Researcher: The target is a DUF2255 family protein from a Chloroflexota bacterium.

Target sequence: MKAFPPADLARLRREGEVRIEPAAQDRERPAKPIIWVVTDDSGVFVRSYLGARGKWYQRLRKDPRATLHVGRQRIPVRARAVSGGALNKRVDDAYLHKYGKRSPDSTAAMLKPNVRRTTLRLVPA

Starting binder sequence: SMSEGLKTAQDVKDAIVENEFDLEEARKLLDEFEERASPREGQLAVDLYDDLLEEGRIRRPSDQ

Folding the sequences together gives this model.
Amino acid sequence: MKAFPPADLARLRREGEVRIEPAAQDRERPAKPIIWVVTDDSGVFVRSYLGARGKWYQRLRKDPRATLHVGRQRIPVRARAVSGGALNKRVDDAYLHKYGKRSPDSTAAMLKPNVRRTTLRLVPA
Amino acid sequence: SMSEGLKTAQDVKDAIVENEFDLEEARKLLDEFEERASPREGQLAVDLYDDLLEEGRIRRPSDQ
């Protein structure tokens, strides 16, 4: 399994918002929604704020390839669905740590069961 | 900018439809809205924009 370059990981840890561009969509003006991203020792994780109905999440369920846009930097990734109580608790804590003070209501929403079930691990493509 | 008066994702969709925006105009409005919207409204707006694209309700530059 490829690891993110340390500089990319550090940037993903610092940046509050990134854009996700799933590969399988209209190429003229692809949807690139702003999303949150969290990290811990085991990887890089994202969740769909709209739960399973979020179109970017649905696209990645069908085709896991995407590009993360971090400012002008483009990072090719693949999404993997992950599960497990211990992992989900660590991801919950990562959201609380990164976003909990500035965005308490939105952070709480990211911990709800319907959003928690959408947890994806991002790995380098 | 045009996005300054828009508060919800539905407002963005309505603006695209009512003004008959082309792809470039719709994308610009969406990008501007997302930068200031809450996470919920921003992501809803992107999904409504995708619906409009799938329904053929946004004119593309290649269309004649």

Modeller: All the structures and outcomes here are computed predictions, with no experimental measurement behind them.

Researcher: What does E34L do in the binder's second helix?

Modeller: It is predicted to impair binding severely. The binder's Glu34 forms a salt bridge with target Arg19, rests against target Ile34 and hydrogen-bonds to that residue's backbone. Leucine's side chain can make neither polar interaction, which probably explains why the variant has no reliable placement on the target.

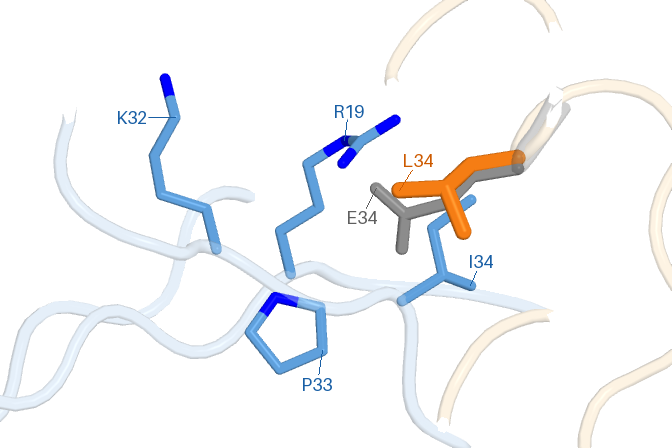
E34L overlaid on the parent's pose, with the old side chain gray, the new one orange, and target Arg19, Lys32, Pro33 and Ile34 blue. Dashes in these pictures mark polar contacts in a single prediction; the text follows the consensus of the predictions, so the two can differ.

Researcher: And R40Q, in the third helix?

Modeller: Predicted binding is essentially unchanged. The binder's Arg40 lies against target Tyr49, close to the like charge of target Arg53. Glutamine keeps the tyrosine contact and removes the charge, while binder Leu44 loses its contact with target Leu50. The parent sequence stays as it is.

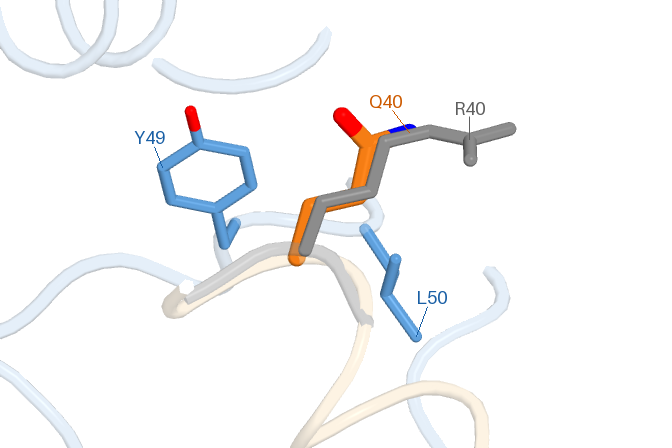
R40Q beside target Tyr49 and Leu50.

Researcher: How does D47F fare, further along that helix?

Modeller: It is expected to reduce affinity sharply. The binder's Asp47 sits against target Lys55 and accepts a hydrogen bond from its backbone. Phenylalanine offers a bulky ring with no acceptor, and the modelled complex becomes uncertain.

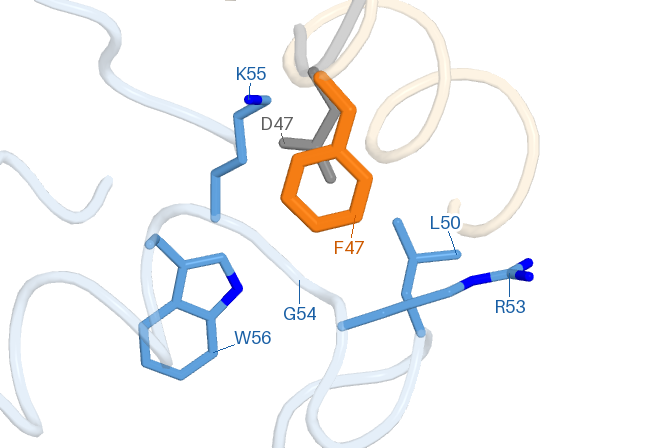
D47F overlaid on the parent's pose, with target Leu50, Arg53, Gly54, Lys55 and Trp56.

Researcher: What about E34M?

Modeller: This variant is a far poorer predicted binder, with no dependable pose. Methionine is flexible and roughly as long as glutamate, but it cannot pair with target Arg19 and is a weak partner for the backbone of target Ile34. Reach alone seems insufficient.

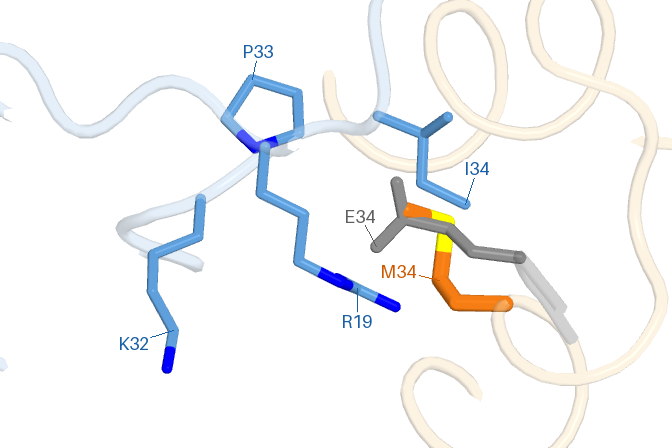
E34M near target Arg19, Lys32, Pro33 and Ile34.

Researcher: What happens with S62I, in the binder's tail?

Modeller: Predicted affinity stays about level. Ser62 only grazes target Glu28, whereas isoleucine contacts target Gly16, Lys98 and Tyr99 with the binder in a different pose. The new arrangement brings no apparent advantage, and the replacement is not kept.

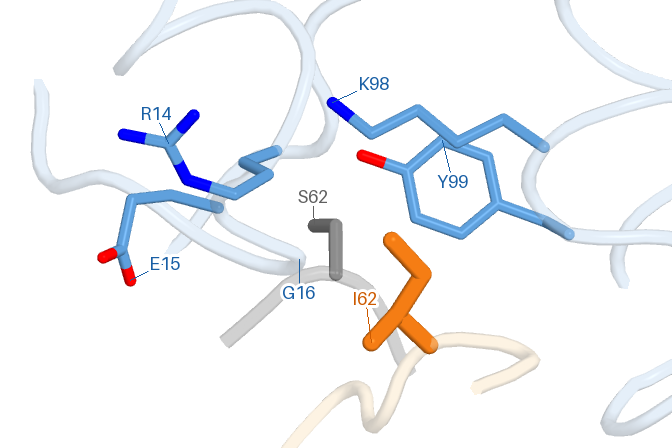
S62I with the old binder overlaid on the new pose, near target Arg14, Glu15, Gly16, Lys98 and Tyr99.

Researcher: And D51E, in the third helix?

Modeller: It is predicted to bind much more weakly. The binder's Asp51 makes a salt bridge with target Lys55, and although glutamate retains the charge, no convincing complex emerges. The extra methylene may misplace the carboxylate, but the contacts don't establish why so small a change costs so much.

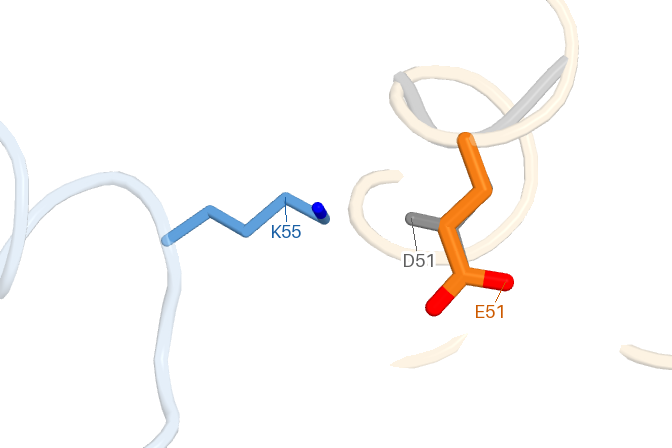
D51E overlaid on the parent's pose, beside target Lys55.

Researcher: What comes of E24Q, in the second helix?

Modeller: It makes no appreciable difference to predicted binding. The binder's Glu24 merely brushes target Arg29, and glutamine has no lasting target contact. Binder Glu35 also comes near the like charge of target Glu17. Position 24 looks peripheral, and the parent sequence stands.

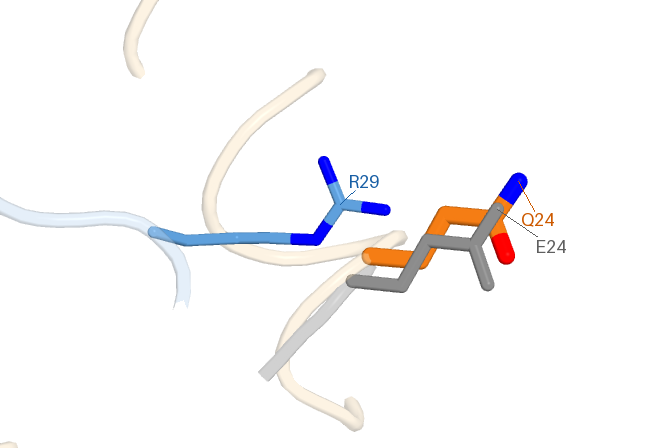
E24Q with target Arg29.

Researcher: How does Q43V do in the third helix?

Modeller: It is predicted to diminish binding drastically. The binder's Gln43 reaches the backbone of target Ile34 with a hydrogen bond while lying against target Leu50. Valine is short, nonpolar and less suited to a helix. Losing the amide is a likely reason the binder finds no settled position.

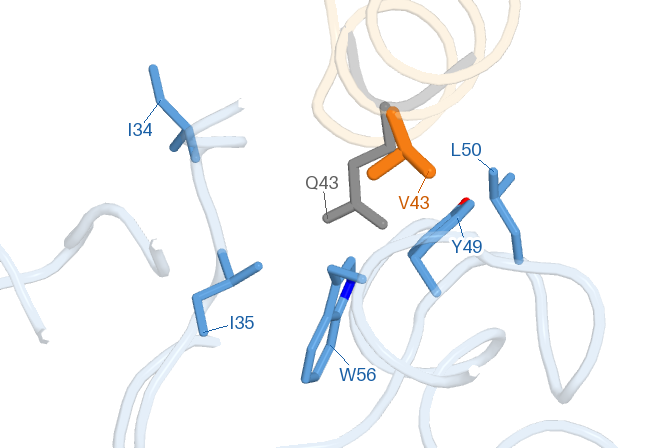
Q43V overlaid on the parent's pose, with target Ile34, Ile35, Tyr49, Leu50 and Trp56.

Researcher: What about D51W?

Modeller: The variant is a poorer predicted binder, and its pose is unreliable. Tryptophan gives up the salt bridge to target Lys55. The setback is smaller than with glutamate, so charge alone cannot explain this position, but both results favor aspartate.

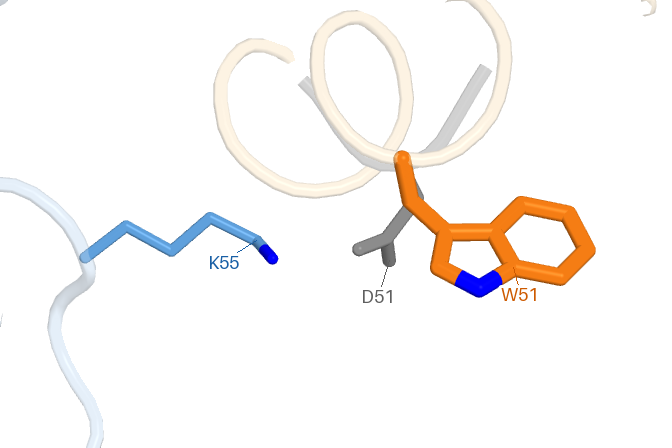
D51W overlaid on the parent's pose, beside target Lys55.

Researcher: And D47Y?

Modeller: A large drop in affinity is expected, again without a trustworthy pose. Tyrosine can hydrogen-bond, but its hydroxyl lies well beyond where aspartate meets the backbone of target Lys55. Together with phenylalanine, it suggests that this spot suits a compact acceptor better than an aromatic ring.

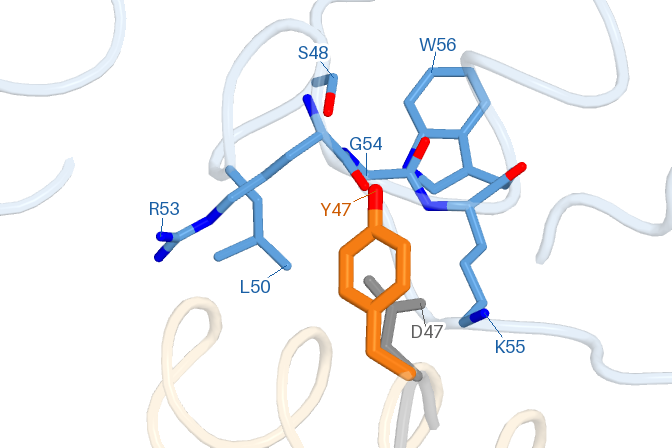
D47Y overlaid on the parent's pose, with target Ser48, Leu50, Arg53, Gly54, Lys55 and Trp56.

Researcher: What does D31A do in the second helix?

Modeller: It is predicted to impair binding heavily. The binder's Asp31 joins Glu34 and Glu35 in pairing with target Arg19. Alanine removes its carboxylate, and the complex is no longer well defined. Apparently the neighboring acids cannot cover for it.

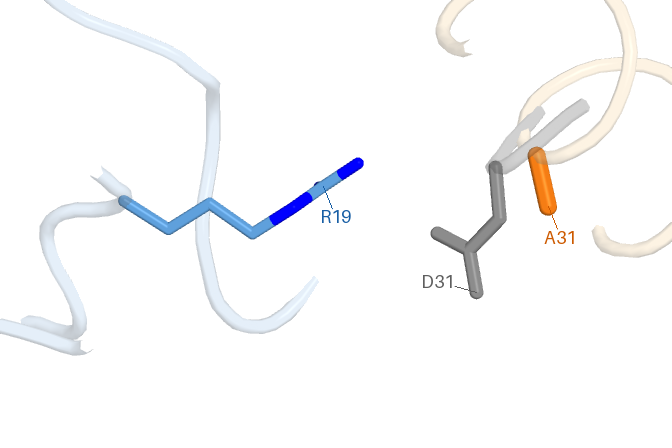
D31A with target Arg19.

Researcher: How about E34P?

Modeller: This variant is predicted to bind far more weakly and has no credible pose. Like leucine and methionine, proline forfeits glutamate's polar links to target Arg19 and Ile34. It may also distort the helix, though the lost carboxylate is what all three share.

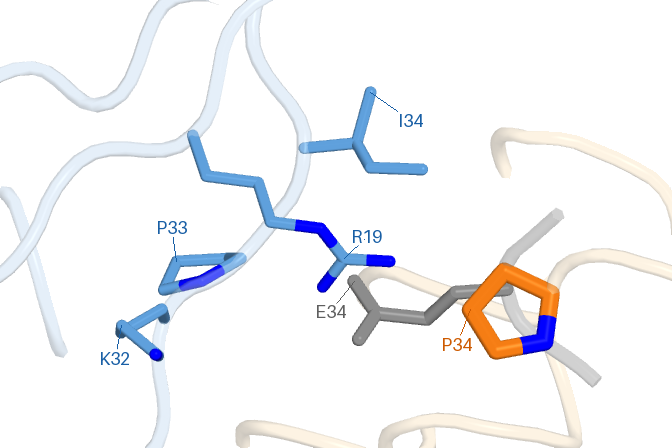
E34P near target Arg19, Lys32, Pro33 and Ile34.

Researcher: What happens with R40G?

Modeller: It is predicted to boost binding greatly, and the variant becomes the parent sequence. Where arginine lay against target Tyr49 and near target Arg53, glycine only skims target Tyr49 and Leu50. Meanwhile, binder Gln43 gains a hydrogen bond to target Trp56. Glutamine at position 40 also removed the charge, without benefit, so the likelier explanation is that shedding bulk lets the helix seat better.

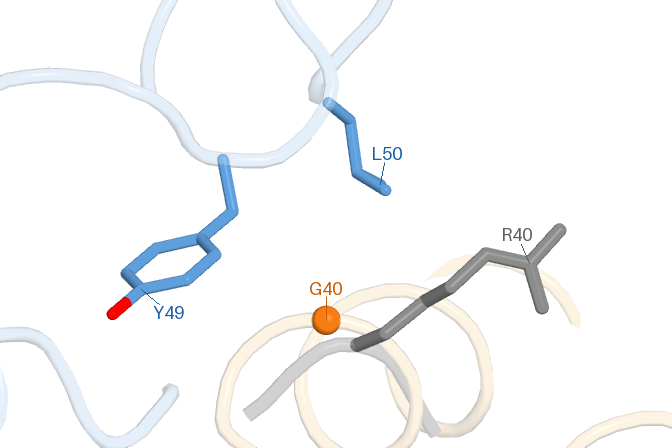
R40G beside target Tyr49 and Leu50.

Researcher: And L44I, one helical turn along?

Modeller: It is expected to reduce affinity relative to the new parent sequence. The binder's Leu44 now has only slight contact with target Leu50, and isoleucine fits against it more closely, so the contacts don't explain the loss. Isoleucine's branching near the backbone may suit the helix less well. Leucine stays.

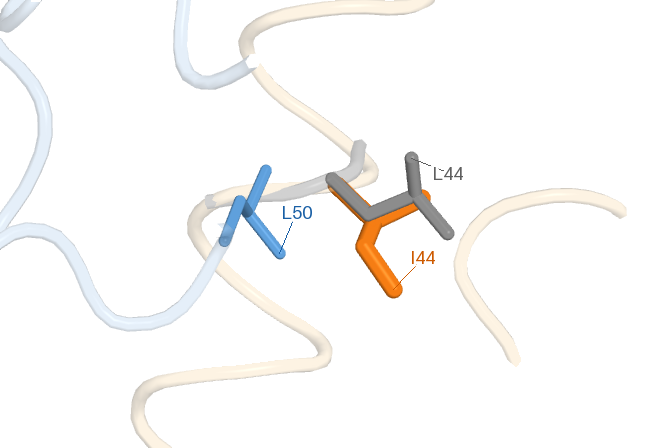
L44I beside target Leu50.

Researcher: What about Y49F, in the binder's third helix?

Modeller: This one is a better predicted binder and is carried forward. In the parent sequence, binder Tyr49 makes only glancing contact with target Arg29, and phenylalanine has no persistent target contact. The hydroxyl appears dispensable, but no new interaction accounts for the gain.

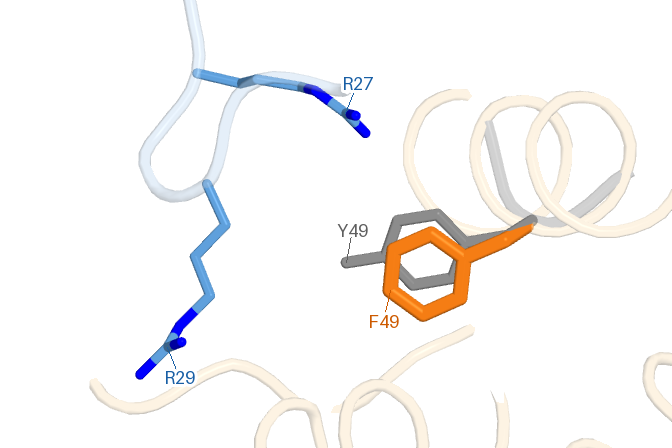
Y49F with target Arg27 and Arg29.

Researcher: How does R27H fare in the binder's second helix?

Modeller: It is predicted to improve binding, so it joins the parent sequence. The binder's Arg27 sits near target Arg29, positive charge beside positive charge. Histidine is shorter and mostly neutral, and it rests against that arginine, plausibly exchanging repulsion for useful contact. Binder Gln43 also gains a hydrogen bond to the backbone of target Tyr49.

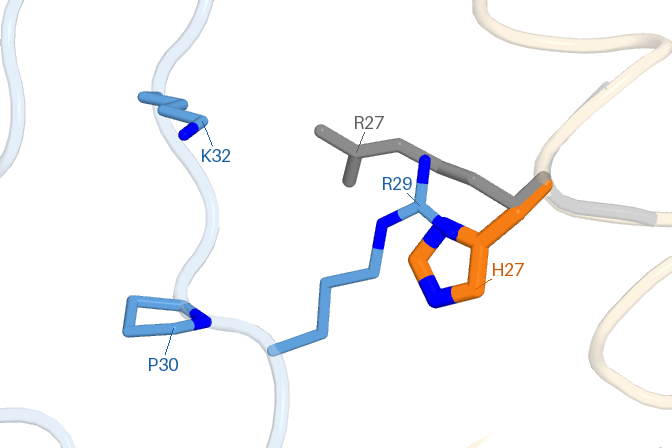
R27H near target Arg29, Pro30 and Lys32.

Researcher: And S38Q, in the loop before the third helix?

Modeller: It is predicted to diminish binding substantially and is not kept. The binder's Ser38 scarcely meets target Ser106, while glutamine hydrogen-bonds to it, so the contacts offer no explanation. Serine often caps the start of a helix, and losing such a role could outweigh the new bond.

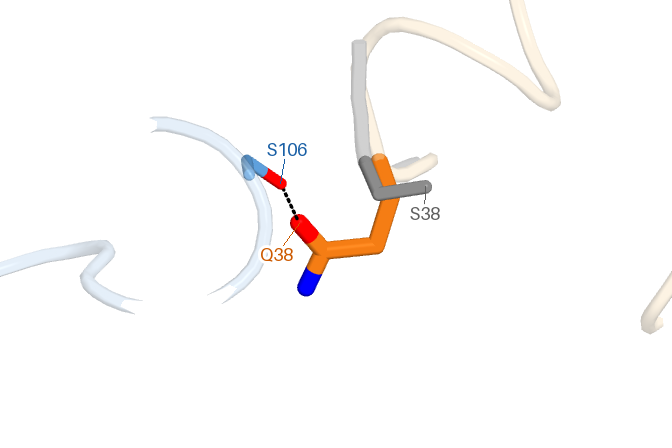
S38Q beside target Ser106.

Researcher: Which design comes out best overall?

Modeller: The one combining R40G, Y49F and R27H. It is predicted to bind much more tightly than the starting design, and its interface is modelled with confidence.

Final binder sequence: SMSEGLKTAQDVKDAIVENEFDLEEAHKLLDEFEERASPGEGQLAVDLFDDLLEEGRIRRPSDQ

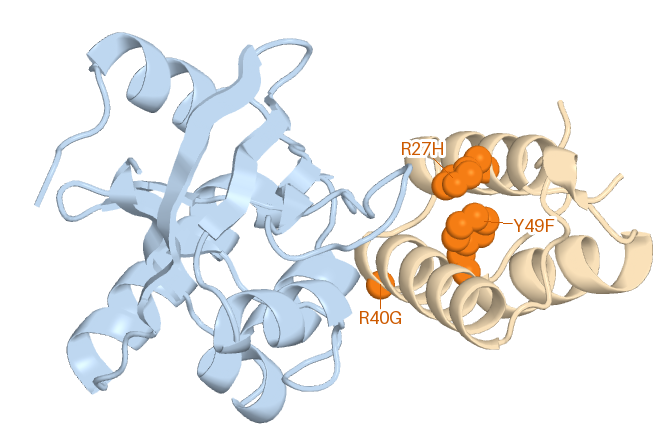
The final complex, with the target pale blue, the binder pale orange and the side chains that differ from the start as orange spheres.

Researcher: What does this target want from a binder?

Modeller: The predictions favor acidic side chains facing its basic residues. On the binder's second helix, Glu34 and Glu35 pair with target Arg19, and Asp31 pairs with target Arg29 in the final design. On the third, Asp47, Asp51 and Glu54 gather around target Lys55, while Asp50 bridges to target Arg27 and Arg59.

They also favor polar groups that reach the target's backbone, as binder Glu34, Gln43 and Asp47 do. Gln43 is especially well connected, bonding to the backbones of target Ile34 and Tyr49 and to target Trp56. Nonpolar contact comes from binder Pro39 against target Trp36 and Tyr49, Leu44 against target Leu50, and Val46 against target Pro33, although of these positions only 44 is varied here.

Elsewhere on the binder, the predicted preferences are glycine at 40, histidine over arginine at 27, phenylalanine over tyrosine at 49, serine at 38 and leucine at 44. The changes to avoid are nonpolar replacements at 31, 34 and 43, aromatic rings at 47, and larger side chains at 51, even one with the same charge.